# Shaping a minibinder against a bacterial dehydratase

The target is 4a-hydroxytetrahydrobiopterin dehydratase from a Myxococcales bacterium, and the binder has 87 residues. Every structure and binding effect described here is computed, not measured.

Target sequence: MLRPPRLDAEVVSAWLATHPGWERDAGPAEGLVRAYSFADFASALAFVVRVGLFAERTDHHPELALRWGLATVRFSTHEPPGLTQLDFDGAEAADAAYRA

Starting binder: GEEEEEEALRELARAFMKAFIKALLEAAEDSEEDEDDDDDDDDDVIYIDSKDLFPLLSKVFGYPPDKSNREALMDFLEELLRLLPRN

Modelled complex:
Amino acid sequence: MLRPPRLDAEVVSAWLATHPGWERDAGPAEGLVRAYSFADFASALAFVVRVGLFAERTDHHPELALRWGLATVRFSTHEPPGLTQLDFDGAEAADAAYRA
Amino acid sequence: GEEEEEEALRELARAFMKAFIKALLEAAEDSEEDEDDDDDDDDDVIYIDSKDLFPLLSKVFGYPPDKSNREALMDFLEELLRLLPRN
């Protein structure tokens, strides 16, 4: 299976401009991170499960954090190092899971 | 009727969520033996590596995390999740 190429910084900046709520961070690998608000813990957990199932189908797994009324999703790609289309696709799927 | 069947599925979805919450809390408890001296908000957060999520879901339903039942279980879970409140 071919890995997608690393995206240029200009492409990432343009994408962020059209996806408010997502931010870039500079962890050990560059990531896209967003926090989502919910009415309670069960709603946040259901969202986390939906994102996790998408990740399992696509074999691109985000890091997740879960607390009462909040879920945080962080996508990153280690190989190649840097953000790729998989990170964009994951982020858009998480947004779709939230809006649904 | 259909309303009774739909309510039964919602109850199943709620039961699934309760069982999964219990499994998550047990997994977190098993990995943390000593008490934290710091009173920190980080103790209120569950960190999940999503690679571990599907195996845990499979365990809750008594399925092995392998290819033979993977798609069927994911389809079932997605259907159950559609019955839960969103927002």

The binder's first helix lies against target F41, L45, A46 and V49. Its short strand pairs with the target's through backbone hydrogen bonds to target L64 and L66. Its second and third helices cover the target surface around L53, E56 and R57, and its tail reaches target A100.

Each step mutates the incumbent, the best design so far, and is compared with it. Residues belong to the binder unless marked as the target's.

## The helical face and the tail

What does F20L+M74I+R82D do? F20 rests on target L45 and V49, M74 lies across target L53, E56 and R57, and R82 has no lasting partner. Predicted binding is improved, and this becomes the incumbent. L20 keeps only target L45, I74 keeps methionine's partners, D82 grazes target R50, and E78 now leans on target L53. An acid probably suits the neighborhood of target R50 better than another arginine, though no mutation can be credited alone.

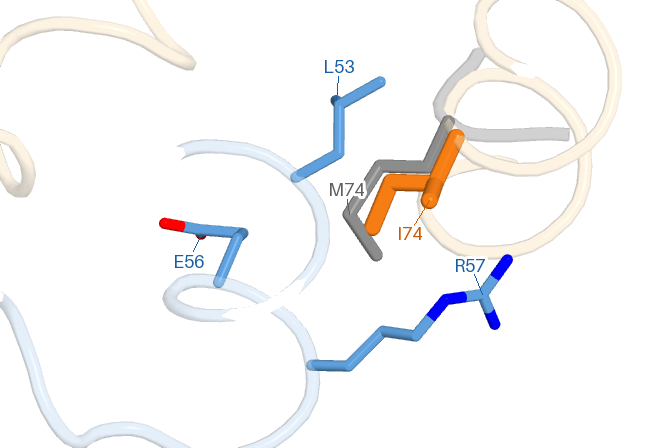
M74I beside target L53, E56 and R57, with the old side chain gray, the new one orange and target residues blue. Only one of the repeated predictions is pictured each time, with dashes for its possible hydrogen bonds; the text counts only contacts that most of the models share.

How does R70K+L84A+R86A fare? R70 forms a salt bridge and a hydrogen bond with target E56, L84 has no steady contact, and R86 touches target A100 and the like-charged R50. The set is predicted to be neutral, so the incumbent stays. K70 preserves the salt bridge, both alanines sit free, and N87 leaves target Y98. These tail contacts may be worth little, or relief from repulsion may offset their loss.

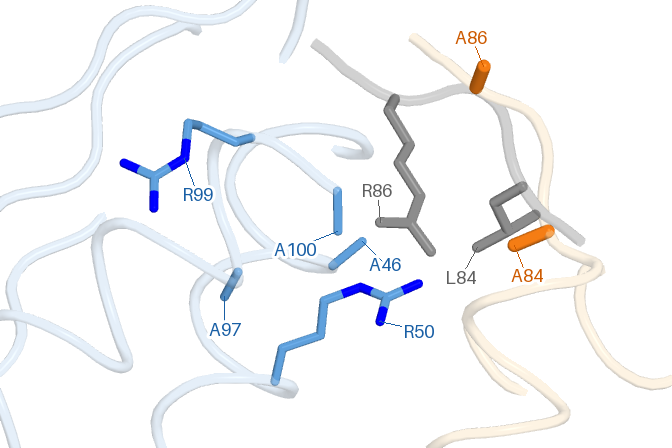
R86A and L84A near target R50, A97 and A100.

What follows from F54A+R70L+L81D? F54 covers target L53 and E56, R70 pairs with target E56, and L81 nestles against target A46, V49 and R50. The modelled interaction gets much weaker, and the set is dropped. No reliable binding arrangement emerges. Losing a ring and a salt bridge while putting charge on a greasy patch offers several possible causes.

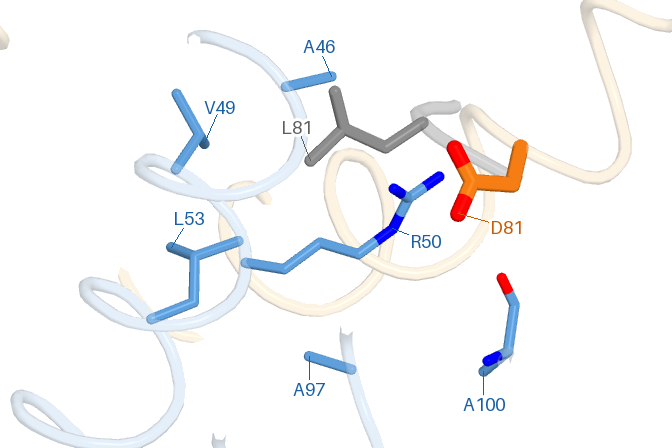
L81D near target A46, V49 and R50, with the variant laid onto the earlier design's pose.

And F54Q+L81M? This replaces the ring over target L53 and E56, along with the leucine beside target A46, V49 and R50. The pair is predicted to destabilize the complex severely and is discarded. Again the binder cannot be placed with confidence. Methionine is a mild substitute for leucine, so suspicion falls on the lost ring, although neither mutation is tested alone.

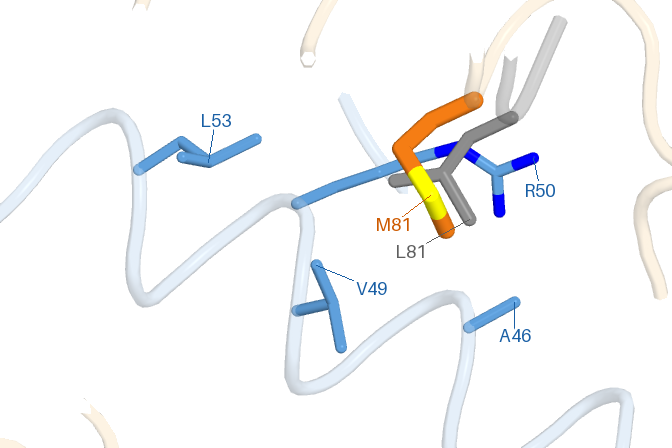
L81M with target A46, V49, R50 and L53.

## The strand and the second helix

What happens with I48R+K51L? I48 lies against target L64 and shares a backbone hydrogen bond with it, while K51 touches target H61. Predicted binding is reduced, and the incumbent stands. The binder shifts: R48 loses target L64 and approaches the positive target R67, while L51 settles among target V48, V51, G52, P62 and L64. L20 and L24 leave target L45. Repulsion and disturbed strand pairing plausibly outweigh the new packing.

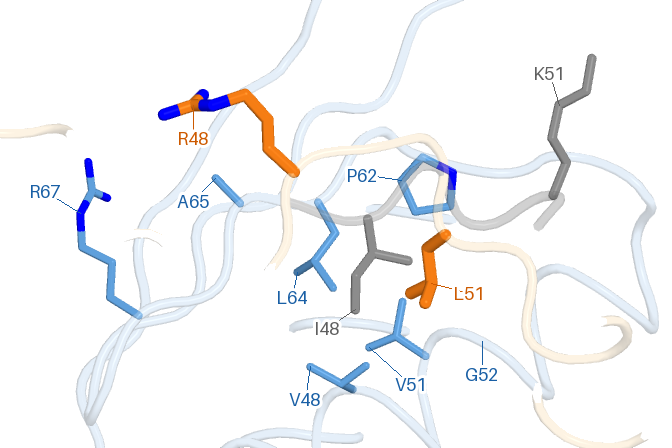
K51L and I48R among target V48, P62, L64 and R67, with the old binder laid onto the new pose.

How does the interface respond to M17F+I48F+N87W? M17 contacts target L45 and A46, I48 contacts target L64, and N87 contacts target F38 and Y98. The trio is predicted to impair binding greatly and is rejected. F17 adds target A42, F48 adds target V48, and W87 only brushes target D40 and S43. Meanwhile S50, L53 and F54 lose some of their contacts, so the added bulk may be prying the second helix away.

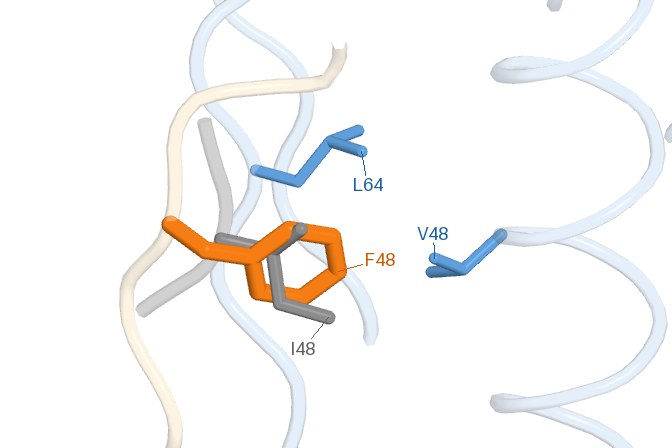
I48F next to target V48 and L64.

Where does F54R+R70K lead? F54 lies on target L53 and E56, and R70 forms its salt bridge with that same glutamate. Predicted binding is sharply reduced, and neither mutation is kept. The model finds no dependable pose. Since K70 was tolerated earlier, F54R is the likelier cause: a flexible, charged chain probably cannot replace the ring, even beside an acid.

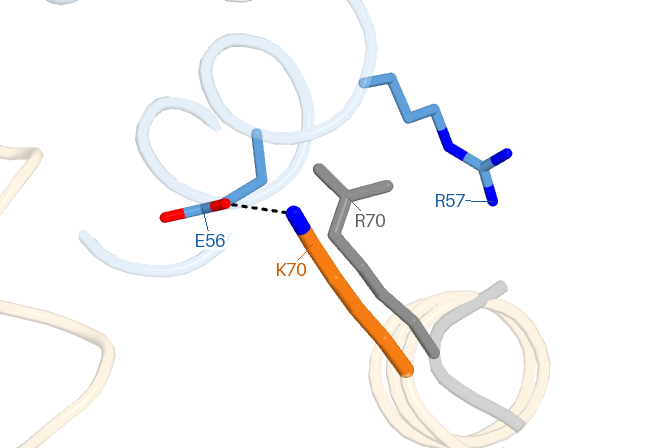
R70K beside target E56 and R57.

What about E3N+S50A? E3 makes no steady contact, while S50 sits against target H61, P62 and L64 and hydrogen-bonds to the backbone of target P62. The modelled interaction gets stronger, and both mutations carry forward. N3 remains free. A50 holds target H61 and P62 and the backbone-to-backbone bond, but loses serine's additional bond and target L64. The contacts do not explain the gain, though alanine may help by favoring the helix.

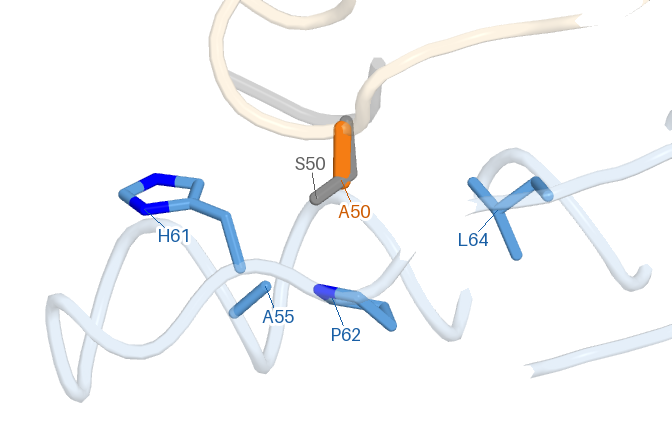
S50A with target A55, H61, P62 and L64.

## The third helix and its surroundings

What is the effect of D36G+E78Q? D36 is a loop residue with no regular partner, and E78 touches target L53 and forms a salt bridge with target R57. Predicted binding is unchanged, leaving the incumbent in place. G36 makes no contact, while Q78 stays on target L53 and hydrogen-bonds to target R57. A neutral polar group seems sufficient here, perhaps because D75 still supplies a countercharge.

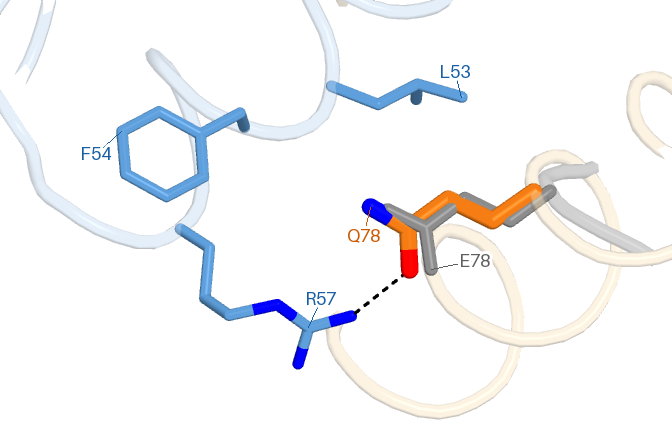
E78Q near target L53, F54 and R57.

How does L81V+N87Q turn out? L81 sits against target A46, V49 and R50, and N87 skims target F38, A39, S43 and Y98. The pair is predicted to stabilize the complex and gives a new incumbent. Both replacements keep the same partners, including the hydrogen bond from the backbone at 81 to target R50. Valine may fit more comfortably, but the contacts reveal no clear cause.

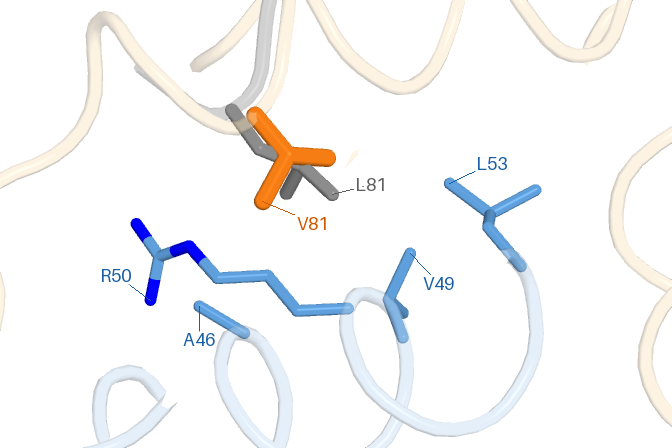
L81V against target A46, V49, R50 and L53.

## The first helix and the strand

What comes of M17R+I21V? M17 covers target L45 and A46, and I21 covers target F41 and L45. The combination is predicted to be deleterious and is set aside. R17 now meets only target A42, and V21 only target F41. Both let go of target L45, suggesting that this patch needs nonpolar side chains long enough to reach it.

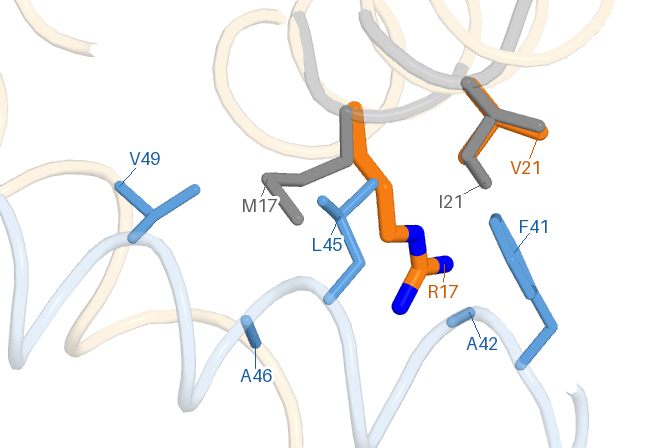
M17R and I21V facing target F41, A42, L45 and A46.

Does A28G+D49S+N69I change anything? A28 and N69 have no stable target partners, and D49 lightly touches target H61 and P62. The predicted effect is neutral, so nothing is adopted. G28 and I69 stay clear of the target, S49 hydrogen-bonds to target E63, and I48 loses its packing against target L64. The gain and loss may cancel, or both may be minor.

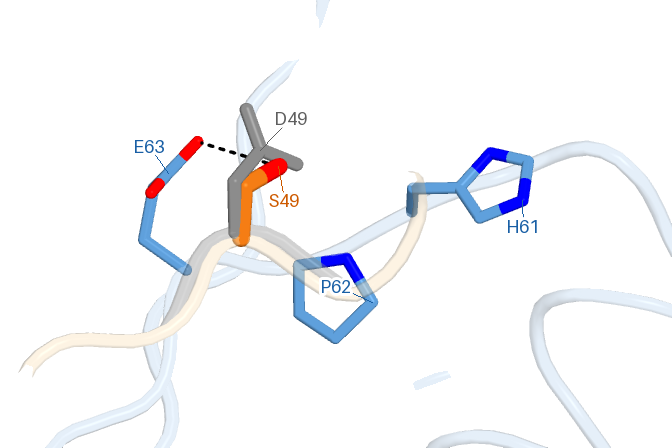
D49S beside target H61, P62 and E63.

What results from Y47S+I74D? Y47 rests on target A65, and I74 on target L53 and E56. The modelled interaction becomes far weaker, and the incumbent remains. S47 hardly reaches target L64 and A65. D74 still touches target L53 and forms a salt bridge with target R57, but D75 loses its own, and L24 leaves target L45. A charge probably covers target L53 poorly, although the lost tyrosine could contribute.

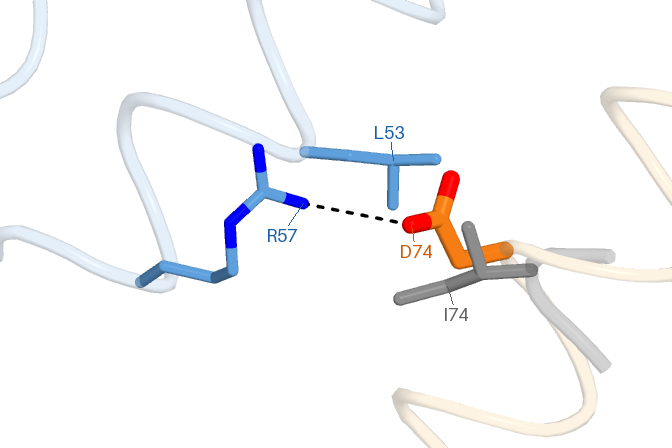
I74D with target L53 and R57, with the old binder laid onto the new pose.

## In and around the second helix

What does the model make of A50M+F54N? A50 tucks against target H61 and P62, and F54 spans target L53 and E56. This is predicted to impair binding heavily and goes no further. There is no trustworthy pose to inspect. Methionine may crowd the target loop, but removal of the ring at 54 is again a strong suspect.

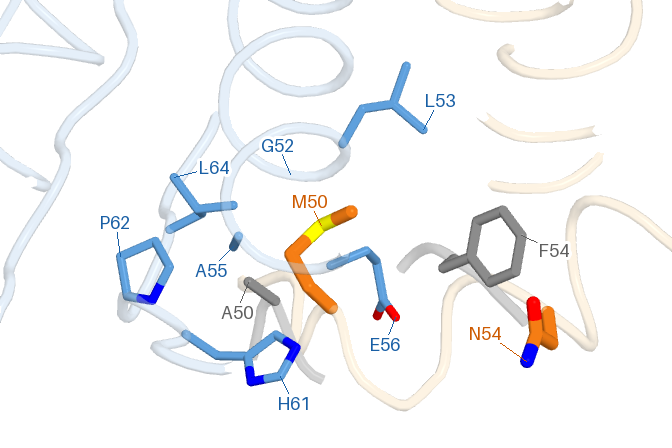
A50M and F54N near target L53, E56, H61 and P62.

How about D41P+L57M? D41 is a loop residue without a lasting contact, and L57 lies on target V49 and L53. Predicted binding stays about the same, as does the incumbent. M57 keeps both partners, P41 grazes target R67, and M17 gains target V49 while L24 loses target L45. Methionine appears to provide equivalent nonpolar cover.

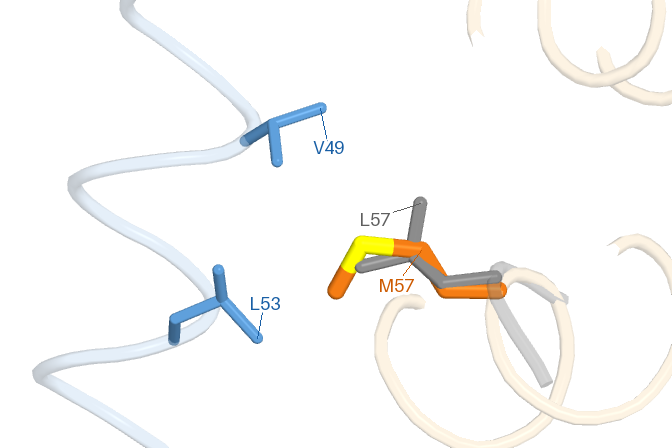
L57M against target V49 and L53.

Is there an effect from E6P+D49S+K51R? E6 has no steady partner, D49 brushes target H61 and P62, and K51 leans on target H61. The modelled interaction is essentially unaltered, and the set is not retained. P6 stays out of contact, S49 skims target P62 and E63, and R51 keeps target H61. Arginine presumably does the same job as lysine, another long, basic side chain.

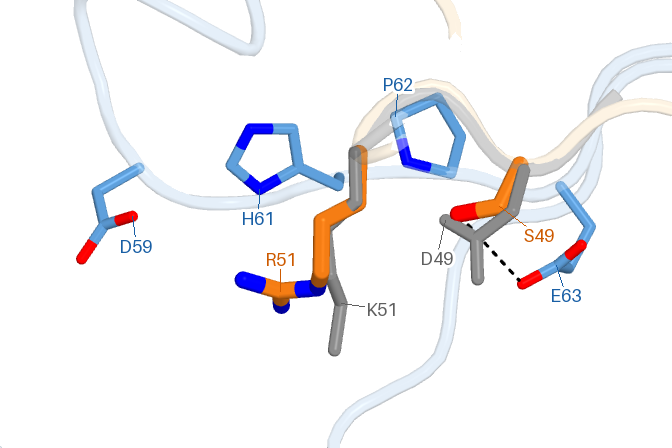
D49S and K51R near target D59, H61, P62 and E63.

Where does Y47R+K51R leave the design? Y47 contacts target A65, and K51 contacts target H61. The pair is predicted to be neutral, and the incumbent holds. R51 stays on target H61, while R47 only grazes target L64 and A65. I48 loses its packing on target L64, and D82 its salt bridge with target R50. Tyrosine thus seems dispensable, which points to I74D as the likelier problem in Y47S+I74D.

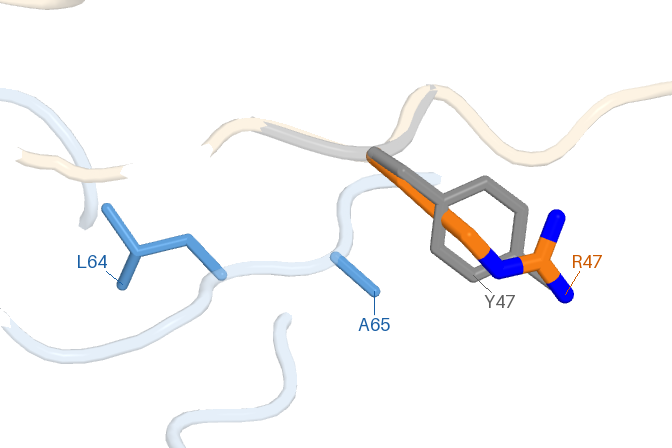
Y47R beside target L64 and A65.

What does F54Y+D75N bring? F54 lies over target L53 and E56, and D75 forms a salt bridge with target R57. Predicted binding is unchanged, so neither is carried forward. Y54 keeps target E56 but not L53, and N75 hydrogen-bonds to target R57. Unlike the other replacements at 54, tyrosine preserves an aromatic ring, which is probably the feature that matters.

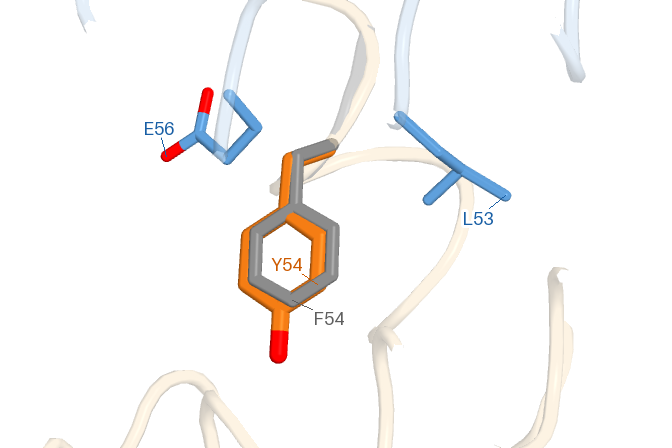
F54Y with target L53 and E56.

## The resulting complex

The best design is the incumbent established by L81V+N87Q. It carries E3N+F20L+S50A+M74I+L81V+R82D+N87Q, has a confidently modelled interface, and is predicted to bind far better than the start.

Final binder: GENEEEEALRELARAFMKALIKALLEAAEDSEEDEDDDDDDDDDVIYIDAKDLFPLLSKVFGYPPDKSNREALIDFLEELVDLLPRQ

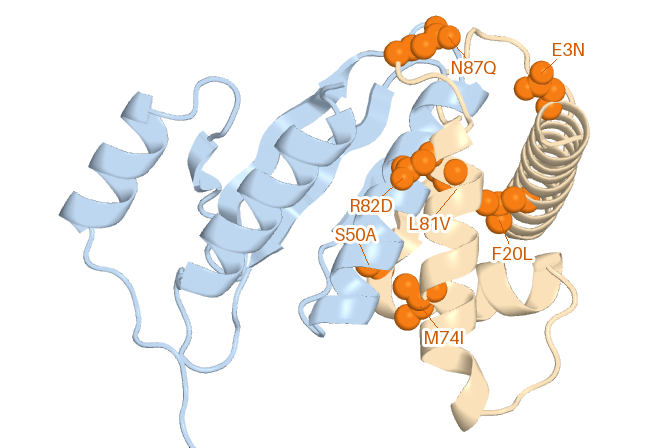
The final complex, with the target pale blue, the binder pale orange and side chains that differ from the start as orange spheres.

## What this target wants

Because mutations come in groups, preferences at single positions are inferences. The predictions most consistently favor an aromatic ring at binder 54, beside target L53 and E56. They also favor nonpolar cover along the target helix: M17, L20 and I21 around target L45, leucine or methionine at 57, isoleucine at 74 and valine at 81.

The favored designs pair their backbone with target L64 and L66 through I46 and I48, and keep position 50 small against target H61 and P62. A basic residue at 70 suits target E56. Target R57 accepts an amide at either 75 or 78 while the other stays acidic, and D82 can pair with target R50. Positions 49, 84 and 86 appear flexible, and arginine is tolerated at 47 and 51.

The predictions argue against removing the ring at 54, placing charge at 17, 48, 74 or 81, and enlarging 17 and 48 together. A new contact or salt bridge seems a poor trade when it disturbs the surrounding fit.